Biochemist: The target is an Hsp20/alpha crystallin family protein from unclassified Halobacteriales: MTDGGAEAVDVHEYDDEIRVVADVPGTSRDRIDVRCDGRAVAIRADRDGPPFVARVDLPAYVDDGSGELQFNNGVLEVTFDRDTDPANIGFH

The starting binder is an antibody Fv, numbered sequentially along each chain: VH: EVQLVESGGGLIQPGGSLRLSCAASGLTITDGSMSWVRQAPGKGLEWVSVIKHNGNTLYADSVKGRFTISRDNSKNTLYLQMNSLRAEDTAVYYCARHLVYIDSWGQGTLVTVSS VL: DIQMTQSPSSLSASVGDRVTITCQASQDIRFYLNWYQQKPGKAPKLLIYDADVLHTGVPSRFSGSGSGTDFTFTISSLQPEDIATYYCQQDDSYPWTFGQGTRLEIK

Predicted complex (target, then binder):
Amino acid sequence: MTDGGAEAVDVHEYDDEIRVVADVPGTSRDRIDVRCDGRAVAIRADRDGPPFVARVDLPAYVDDGSGELQFNNGVLEVTFDRDTDPANIGFH
Amino acid sequence: EVQLVESGGGLIQPGGSLRLSCAASGLTITDGSMSWVRQAPGKGLEWVSVIKHNGNTLYADSVKGRFTISRDNSKNTLYLQMNSLRAEDTAVYYCARHLVYIDSWGQGTLVTVSS
Amino acid sequence: DIQMTQSPSSLSASVGDRVTITCQASQDIRFYLNWYQQKPGKAPKLLIYDADVLHTGVPSRFSGSGSGTDFTFTISSLQPEDIATYYCQQDDSYPWTFGQGTRLEIK
């Protein structure tokens, strides 16, 4: 299944941040990669056998550079600061 | 169905200007980043510019100062303003949606810069 | 800037053959390497991202491998519709750069 990590990924929305939580047993912090593109997060964790791969649409825009990653007991938690919706910024 | 449709290409003399448009449907251009990628006739692909979801822009050195990427979020449309065009700018210009990686391309619009 | 060197520049193969294309980055890009297929007169199409992950809807005969600086793209059994030019591309850092392309033809 191409999105086999979808059921293992939870997204929690708070006033000033978004948290992405995933169960990724059988790996280590240095084998986990998280990329963010404002409104989407891609997670890859290498492990024995197939890698964990998930892509998650976020309910709000986040600051790409604010991501903080914690990995404890097989649980990945990534926290992003909420960003201003680009549609509310005046562009000319 | 996701579609990216470029327009505005044509024949222009060196030193001239053109503005390319990329109309998007089936996706929202601010959900990720939008890029322009060009391909000279018979040549490979060259990244030109990106506008990130937050409005920040980056440019390839070869176009910096001459090209401006922008968007109109209400029209779901990406733009590339090309000034001071040179013969080496001759290419098919593609718009591309980047949601972490490029997952969608338009059909391209040809810009020919020739005397 | 990260230089992407792709080999071979062209190749001919028969239907059913196993085809291998390589891509080398001038510096460590971990697994931030994508493969695209471009048919004549068409836009590129994403096949593989993050070195070895098949994009949705891509046939299983396509695969990728590698990390760091050396990457491989494989078609396990060439089909007539696979005639195209193939590009690798790094998205580790801007400017994003592409390999020179490999033109694949049927004998």
């Amino acid at each position: 299944m191409t999105d086999g990590g979808a059921e293992a990924v939870d997204v929690h929305e708070y006033d000033d941040e978004i948290r992405v939580v995933a169960d990724v047993p059988g790996t280590s912090r240095d084998r986990i990669d998280v990329r963010c593109d404002g409104r989407a997060v891609a997670i890859r964790a290498d492990r024995d056998g197939p890698p964990f791969v998930a892509r998650v649409d976020l309910p709000a825009y986040v600051d790409d550079g604010s991501g903080e990653l914690q990995f404890n007991n097989g649980v990945l938690e990534v926290t992003f600061d909420r960003d201003t919706d680009p549609a509310n910024i005046g562009f000319h | 169905e996701v579609q990216l449709v470029e327009s505005g290409g044509g024949l222009i003399q060196p030193g001239g200007s053109l503005r390319l448009s990329c109309a998007a449907s089936g996706l929202t251009i601010t959900d990720g980043s939008m890029s322009w990628v060009r391909q000279a006739p018979g040549k490979g692909l060259e990244w030109v510019s990106v506008i990130k979801h937050n409005g920040n822009t980056l440019y390839a050195d070869s176009v910096k100062g001459r090209f401006t990427i922008s968007r109109d979020n209400s029209k779901n449309t990406l733009y590339l303003q090309m000034n001071s065009l040179r013969a080496e700018d001759t290419a098919v210009y593609y718009c591309a949606r980047h949601l972490v990686y490029i997952d969608s391309w338009g059909q391209g619009t040809l810009v020919t810069v020739s005397s | 800037d990260i230089q992407m060197t792709q080999s071979p520049s062209s190749l001919s193969a028969s239907v059913g053959d196993r085809v291998t294309i390589t891509c080398q980055a001038s510096q460590d890009i971990r697994f931030y390497l994508n493969w695209y297929q471009q048919k004549p007169g068409k836009a590129p199409k994403l096949l593989i991202y993050d070195a070895d992950v098949l994009h949705t809807g891509v046939p299983s005969r396509f695969s990728g491998s590698g990390s760091g600086t050396d990457f491989t793209f494989t078609i396990s059994s060439l089909q007539p519709e696979d005639i195209a030019t193939y590009y690798c591309q790094q998205d580790d850092s801007y400017p994003w750069t592409f390999g020179q392309g490999t033109r694949l033809e049927i004998k």

Where do they meet?

Structural biologist: Mostly along the target's strands and adjoining loops. The light chain faces charged target residues Asp33, Arg35 and Arg44, while the heavy chain covers Asp37, Ala40, Ala42 and Arg55 and reaches Asp64 and Pro86. All structures and outcomes here are computed, with nothing measured in a lab.

Biochemist: What happens with heavy D31N plus light Y32F?

Structural biologist: Predicted binding is weaker. Light Tyr32 lies against target Asp33 and Arg35 and hydrogen-bonds to Asp33, whereas heavy Asp31 only grazes the target. Losing the tyrosine hydroxyl may be the cost, but the replacements come together, and the mutant cannot be placed reliably.

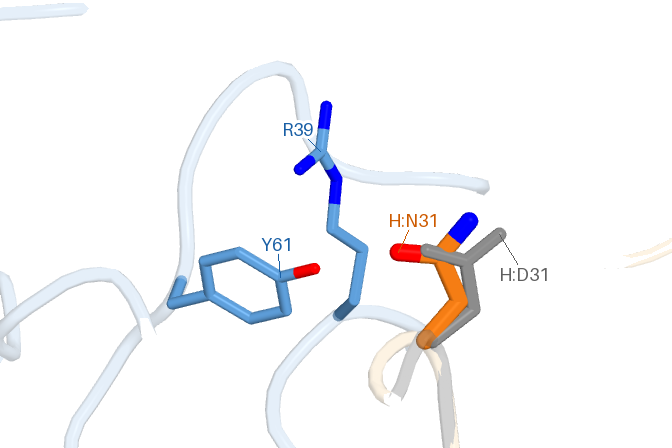
Heavy D31N, overlaid on the earlier pose, with the old side chain gray, the new one orange, and target Arg39 and Tyr61 blue. Here and below, any dashes link polar atoms that lie close in one sampled model; the description keeps to bonds found in a majority of the models.

Biochemist: And light Y32N alone?

Structural biologist: It is predicted to impair binding. The mutant's pose is uncertain, but asparagine, though polar, probably lacks the reach and flat surface that tyrosine offers target Asp33 and Arg35.

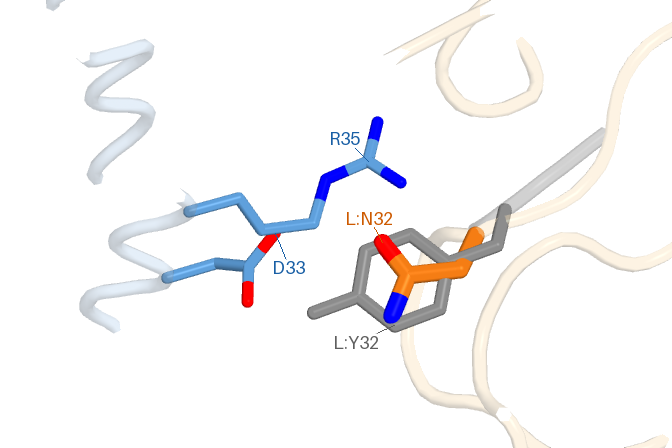
Light Y32N beside target Asp33 and Arg35.

Biochemist: What about heavy S33W with heavy H53F?

Structural biologist: Predicted binding is reduced. Originally, heavy Ser33 hydrogen-bonds to target Asp37, and heavy His53 to target Asp64. No dependable pose emerges, though large hydrophobic rings plausibly suit this acidic patch poorly.

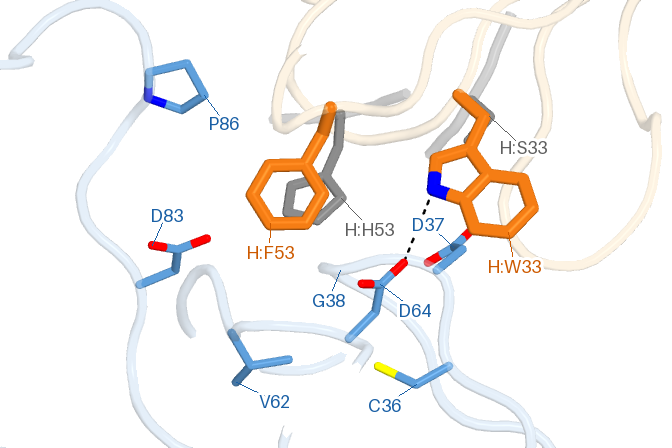
Heavy S33W and H53F near target Asp37, Gly38 and Asp64.

Biochemist: How does light D52R with light V53L fare?

Structural biologist: The pair is predicted to impair binding. Light Asp52 forms a salt bridge with target Arg44, and light Val53 touches the target's own Val53. Reversing the charge could turn attraction into repulsion, although the mutant's contacts are unresolved and the leucine may contribute.

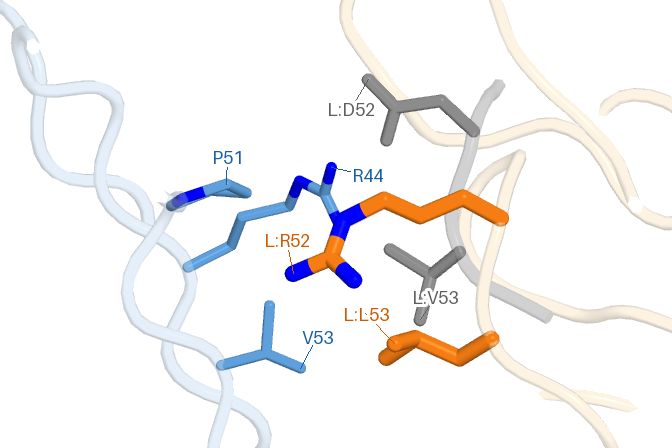
Light D52R and V53L with target Arg44, Pro51 and Val53.

Biochemist: And heavy V100Q?

Structural biologist: Predicted binding is much weaker. Heavy Val100 nestles against target Arg35 and Ala42, with a backbone hydrogen bond to Asp37. The mutant has no trustworthy placement; presumably the longer, polar glutamine fits badly where a compact hydrophobic group sits.

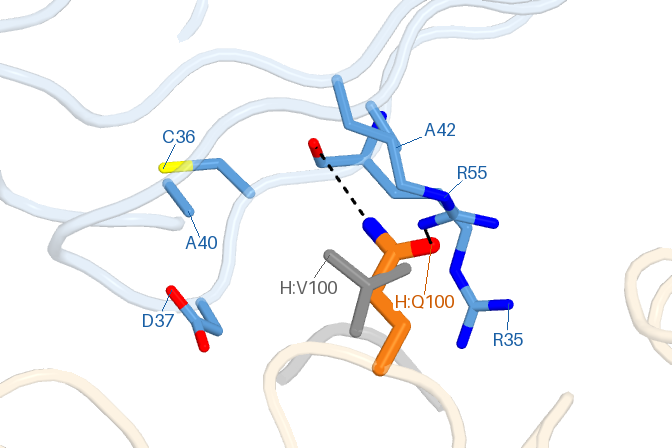
Heavy V100Q among target Arg35, Asp37, Ala40 and Ala42.

Biochemist: What does heavy S33R do?

Structural biologist: Predicted binding is essentially unchanged. The serine's hydrogen bond to target Asp37 gives way to a salt bridge with target Asp64, which loses its hydrogen bond to heavy His53. Heavy Asp31 also gains a salt bridge with target Arg39. Gains and losses seem to cancel, and the starting design remains the current lead.

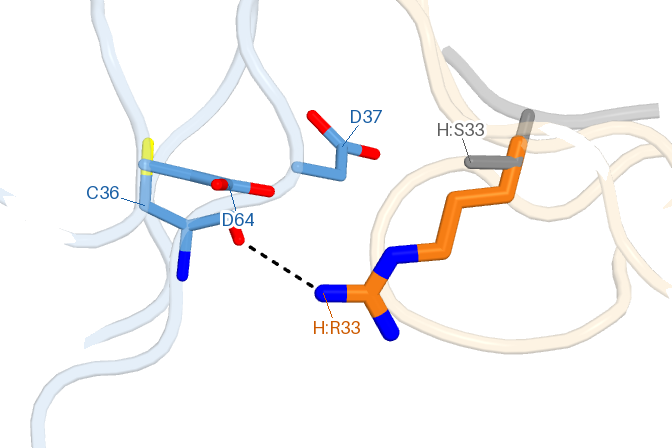
Heavy S33R with target Cys36, Asp37 and Asp64.

Biochemist: Suppose heavy L99Q, heavy V100Y and light R30H come together?

Structural biologist: They are predicted to impair binding severely. In the current lead, heavy Leu99 rests on target Ala40 and Arg55, next to heavy Val100, and light Arg30 pairs with target Asp33. Both hydrophobic packing and a salt bridge may suffer, but no clear pose results, and no single replacement can be blamed.

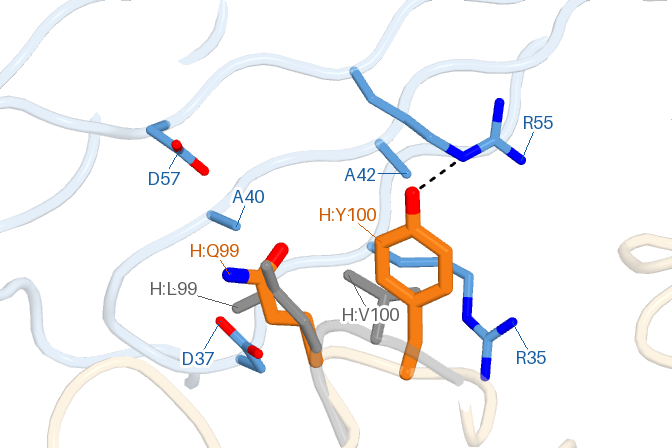
Heavy L99Q and V100Y near target Arg35, Ala40, Ala42 and Arg55.

Biochemist: And heavy G32V with light Y32D?

Structural biologist: Predicted binding is greatly reduced. Heavy Gly32 only brushes target Asp37, though valine could strain its loop. At light position 32, aspartate removes the ring and would put negative charge beside target Asp33. Both explanations are inferences, since the mutant's geometry is uncertain.

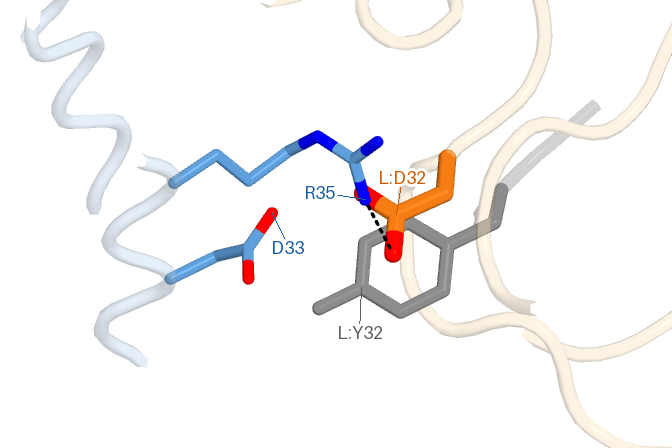
Light Y32D beside target Asp33 and Arg35.

Biochemist: What about heavy T30Y with light F31R?

Structural biologist: Predicted binding is improved, making this mutant the current lead. Heavy Thr30 lies against only target Pro86, while the tyrosine spreads across Tyr61, Pro86 and Ala87. Light Phe31 contacts target Asp33 and Arg44; the arginine stays against Arg44, despite their like charges, and forms a salt bridge with Asp46. Either replacement, or both, could be responsible.

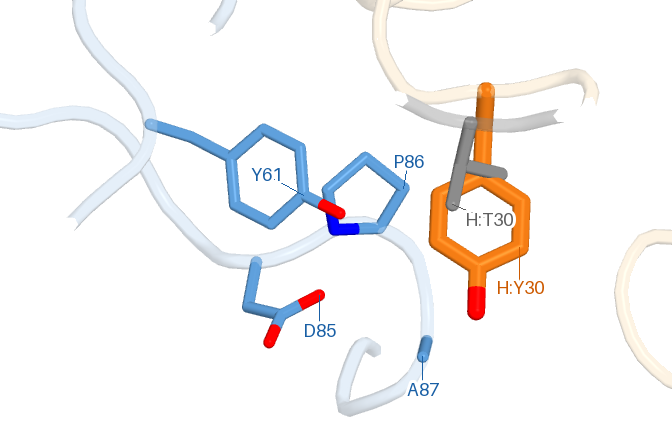
Heavy T30Y with target Tyr61, Asp85, Pro86 and Ala87.

Biochemist: From there, what does heavy Y30D do?

Structural biologist: It is predicted to impair binding. Aspartate hydrogen-bonds to target Tyr61 but gives up the ring's contact with Tyr61, Pro86 and Ala87. That suggests broad packing matters more here than a lone polar link.

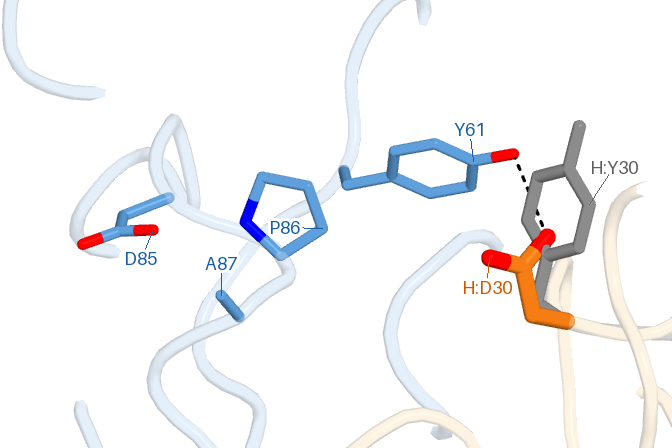
Heavy Y30D near target Tyr61, Asp85, Pro86 and Ala87.

Biochemist: And heavy S33D plus light D91M?

Structural biologist: Predicted binding is weaker. The pose moves, and heavy position 33 loses its hydrogen bond to target Asp37, perhaps because the two acids repel. Light Asp91 forms a salt bridge with target Arg35, whereas methionine finds no lasting partner.

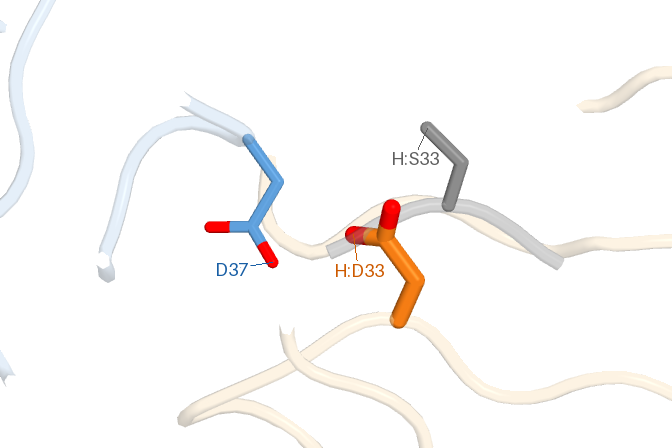
Heavy S33D with target Asp37.

Biochemist: How about heavy L99Y?

Structural biologist: This replacement is predicted to improve binding and joins the current lead. Tyrosine keeps leucine's packing against target Ala40 and Arg55 and its backbone hydrogen bond to Arg55, then adds a hydrogen bond to Asp57. A ring with a polar tip seems well matched to this spot. Other contacts rearrange too: heavy Tyr101 reaches target Ala42, while light Asp50 loses its salt bridge with target Arg35.

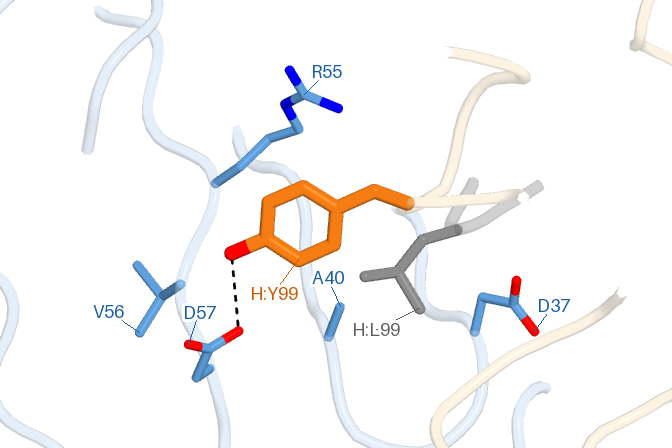
Heavy L99Y beside target Ala40, Arg55 and Asp57.

Biochemist: And light V53A?

Structural biologist: Predicted binding is reduced. Alanine scarcely reaches target Val53, which the valine covers, so it is probably too small. Light Tyr49 picks up that contact, but heavy Tyr101 leaves target Ala42, and light Asp50 trades its salt bridge with target Arg44 for one with Arg35.

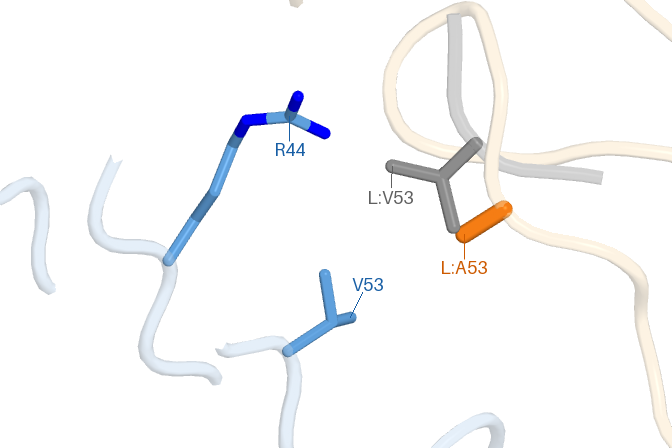
Light V53A near target Arg44 and Val53.

Biochemist: What comes of heavy Y101W, light V53I and light D92K together?

Structural biologist: Predicted binding is stronger, and all three enter the current lead. Heavy Tyr101 contacts target Arg35, Ala42 and Arg55; tryptophan settles instead on Ala42 and Val53. Light Ile53 keeps the contact with target Val53, while light position 92 has no consistent partner before or after. The pose adjusts, with heavy His53 gaining a hydrogen bond to target Asp64 and heavy Ser33 losing its bonds to target Asp37. Fuller hydrophobic coverage is a plausible cause, but no replacement is isolated.

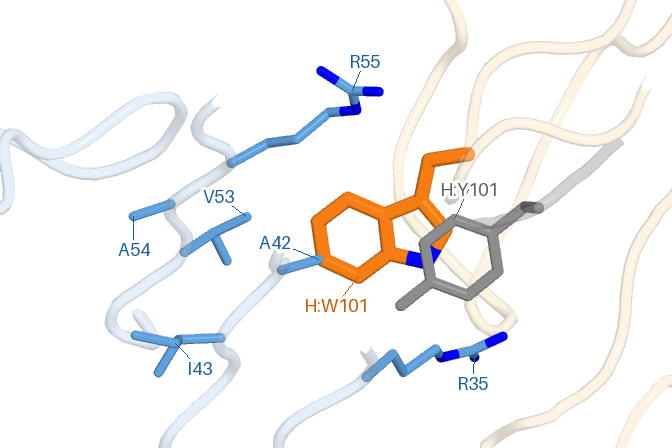
Heavy Y101W among target Arg35, Ala42, Val53 and Arg55.

Biochemist: And heavy Y30W with heavy G32V?

Structural biologist: Together they are predicted to impair binding. Tryptophan makes a backbone hydrogen bond to target Tyr61 but loses the tyrosine's packing on Tyr61, Pro86 and Ala87. Heavy Val32 lacks even glycine's glancing contact with target Asp37. The binder shifts, and heavy His53 loses its hydrogen bond to target Asp64. Extra bulk at either position may unsettle the loop.

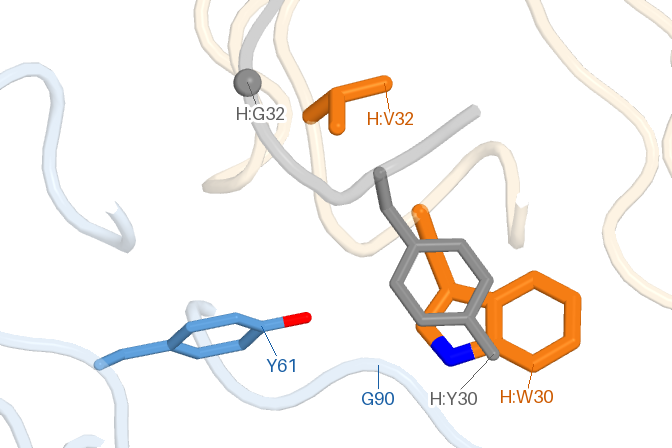
Heavy Y30W and G32V with target Tyr61 and Gly90, the earlier binder overlaid on the new pose.

Biochemist: Which design comes out best overall?

Structural biologist: The one carrying heavy T30Y, L99Y and Y101W with light F31R, V53I and D92K. Its predicted binding is much stronger than the starting design's, and its interface is modelled with confidence. Its sequence is: VH: EVQLVESGGGLIQPGGSLRLSCAASGLTIYDGSMSWVRQAPGKGLEWVSVIKHNGNTLYADSVKGRFTISRDNSKNTLYLQMNSLRAEDTAVYYCARHYVWIDSWGQGTLVTVSS VL: DIQMTQSPSSLSASVGDRVTITCQASQDIRRYLNWYQQKPGKAPKLLIYDADILHTGVPSRFSGSGSGTDFTFTISSLQPEDIATYYCQQDKSYPWTFGQGTRLEIK

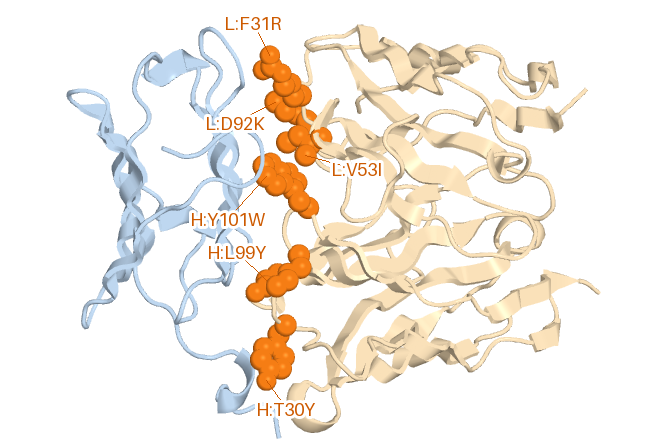
The final complex, with the target pale blue, the binder pale orange, and side chains that differ from the start as orange spheres.

Biochemist: So what does this target want from a binder?

Structural biologist: On the heavy chain, the predictions favor tyrosine at position 30 across target Tyr61, Pro86 and Ala87, and tyrosine at 99 spanning target Ala40, Arg55 and Asp57. They favor compact valine at 100, and the best design has tryptophan at 101 over target Ala42 and Val53, with heavy His53 hydrogen-bonding to target Asp64.

On the light chain, they favor Tyr32 against target Asp33 and Arg35, and a branched hydrophobic residue at 53. Complementary charges surround these: light Arg30 and Arg31 meet target Asp33 and Asp46, and light Asp50, Asp52 and Asp91 meet target Arg35 and Arg44.

The clearest things to avoid are glutamine at heavy 100, aspartate at heavy 30, asparagine at light 32 and alanine at light 53. Removing the light chain's salt-bridging residues or enlarging heavy Gly32 also looks unfavorable, though that evidence comes only from combined replacements.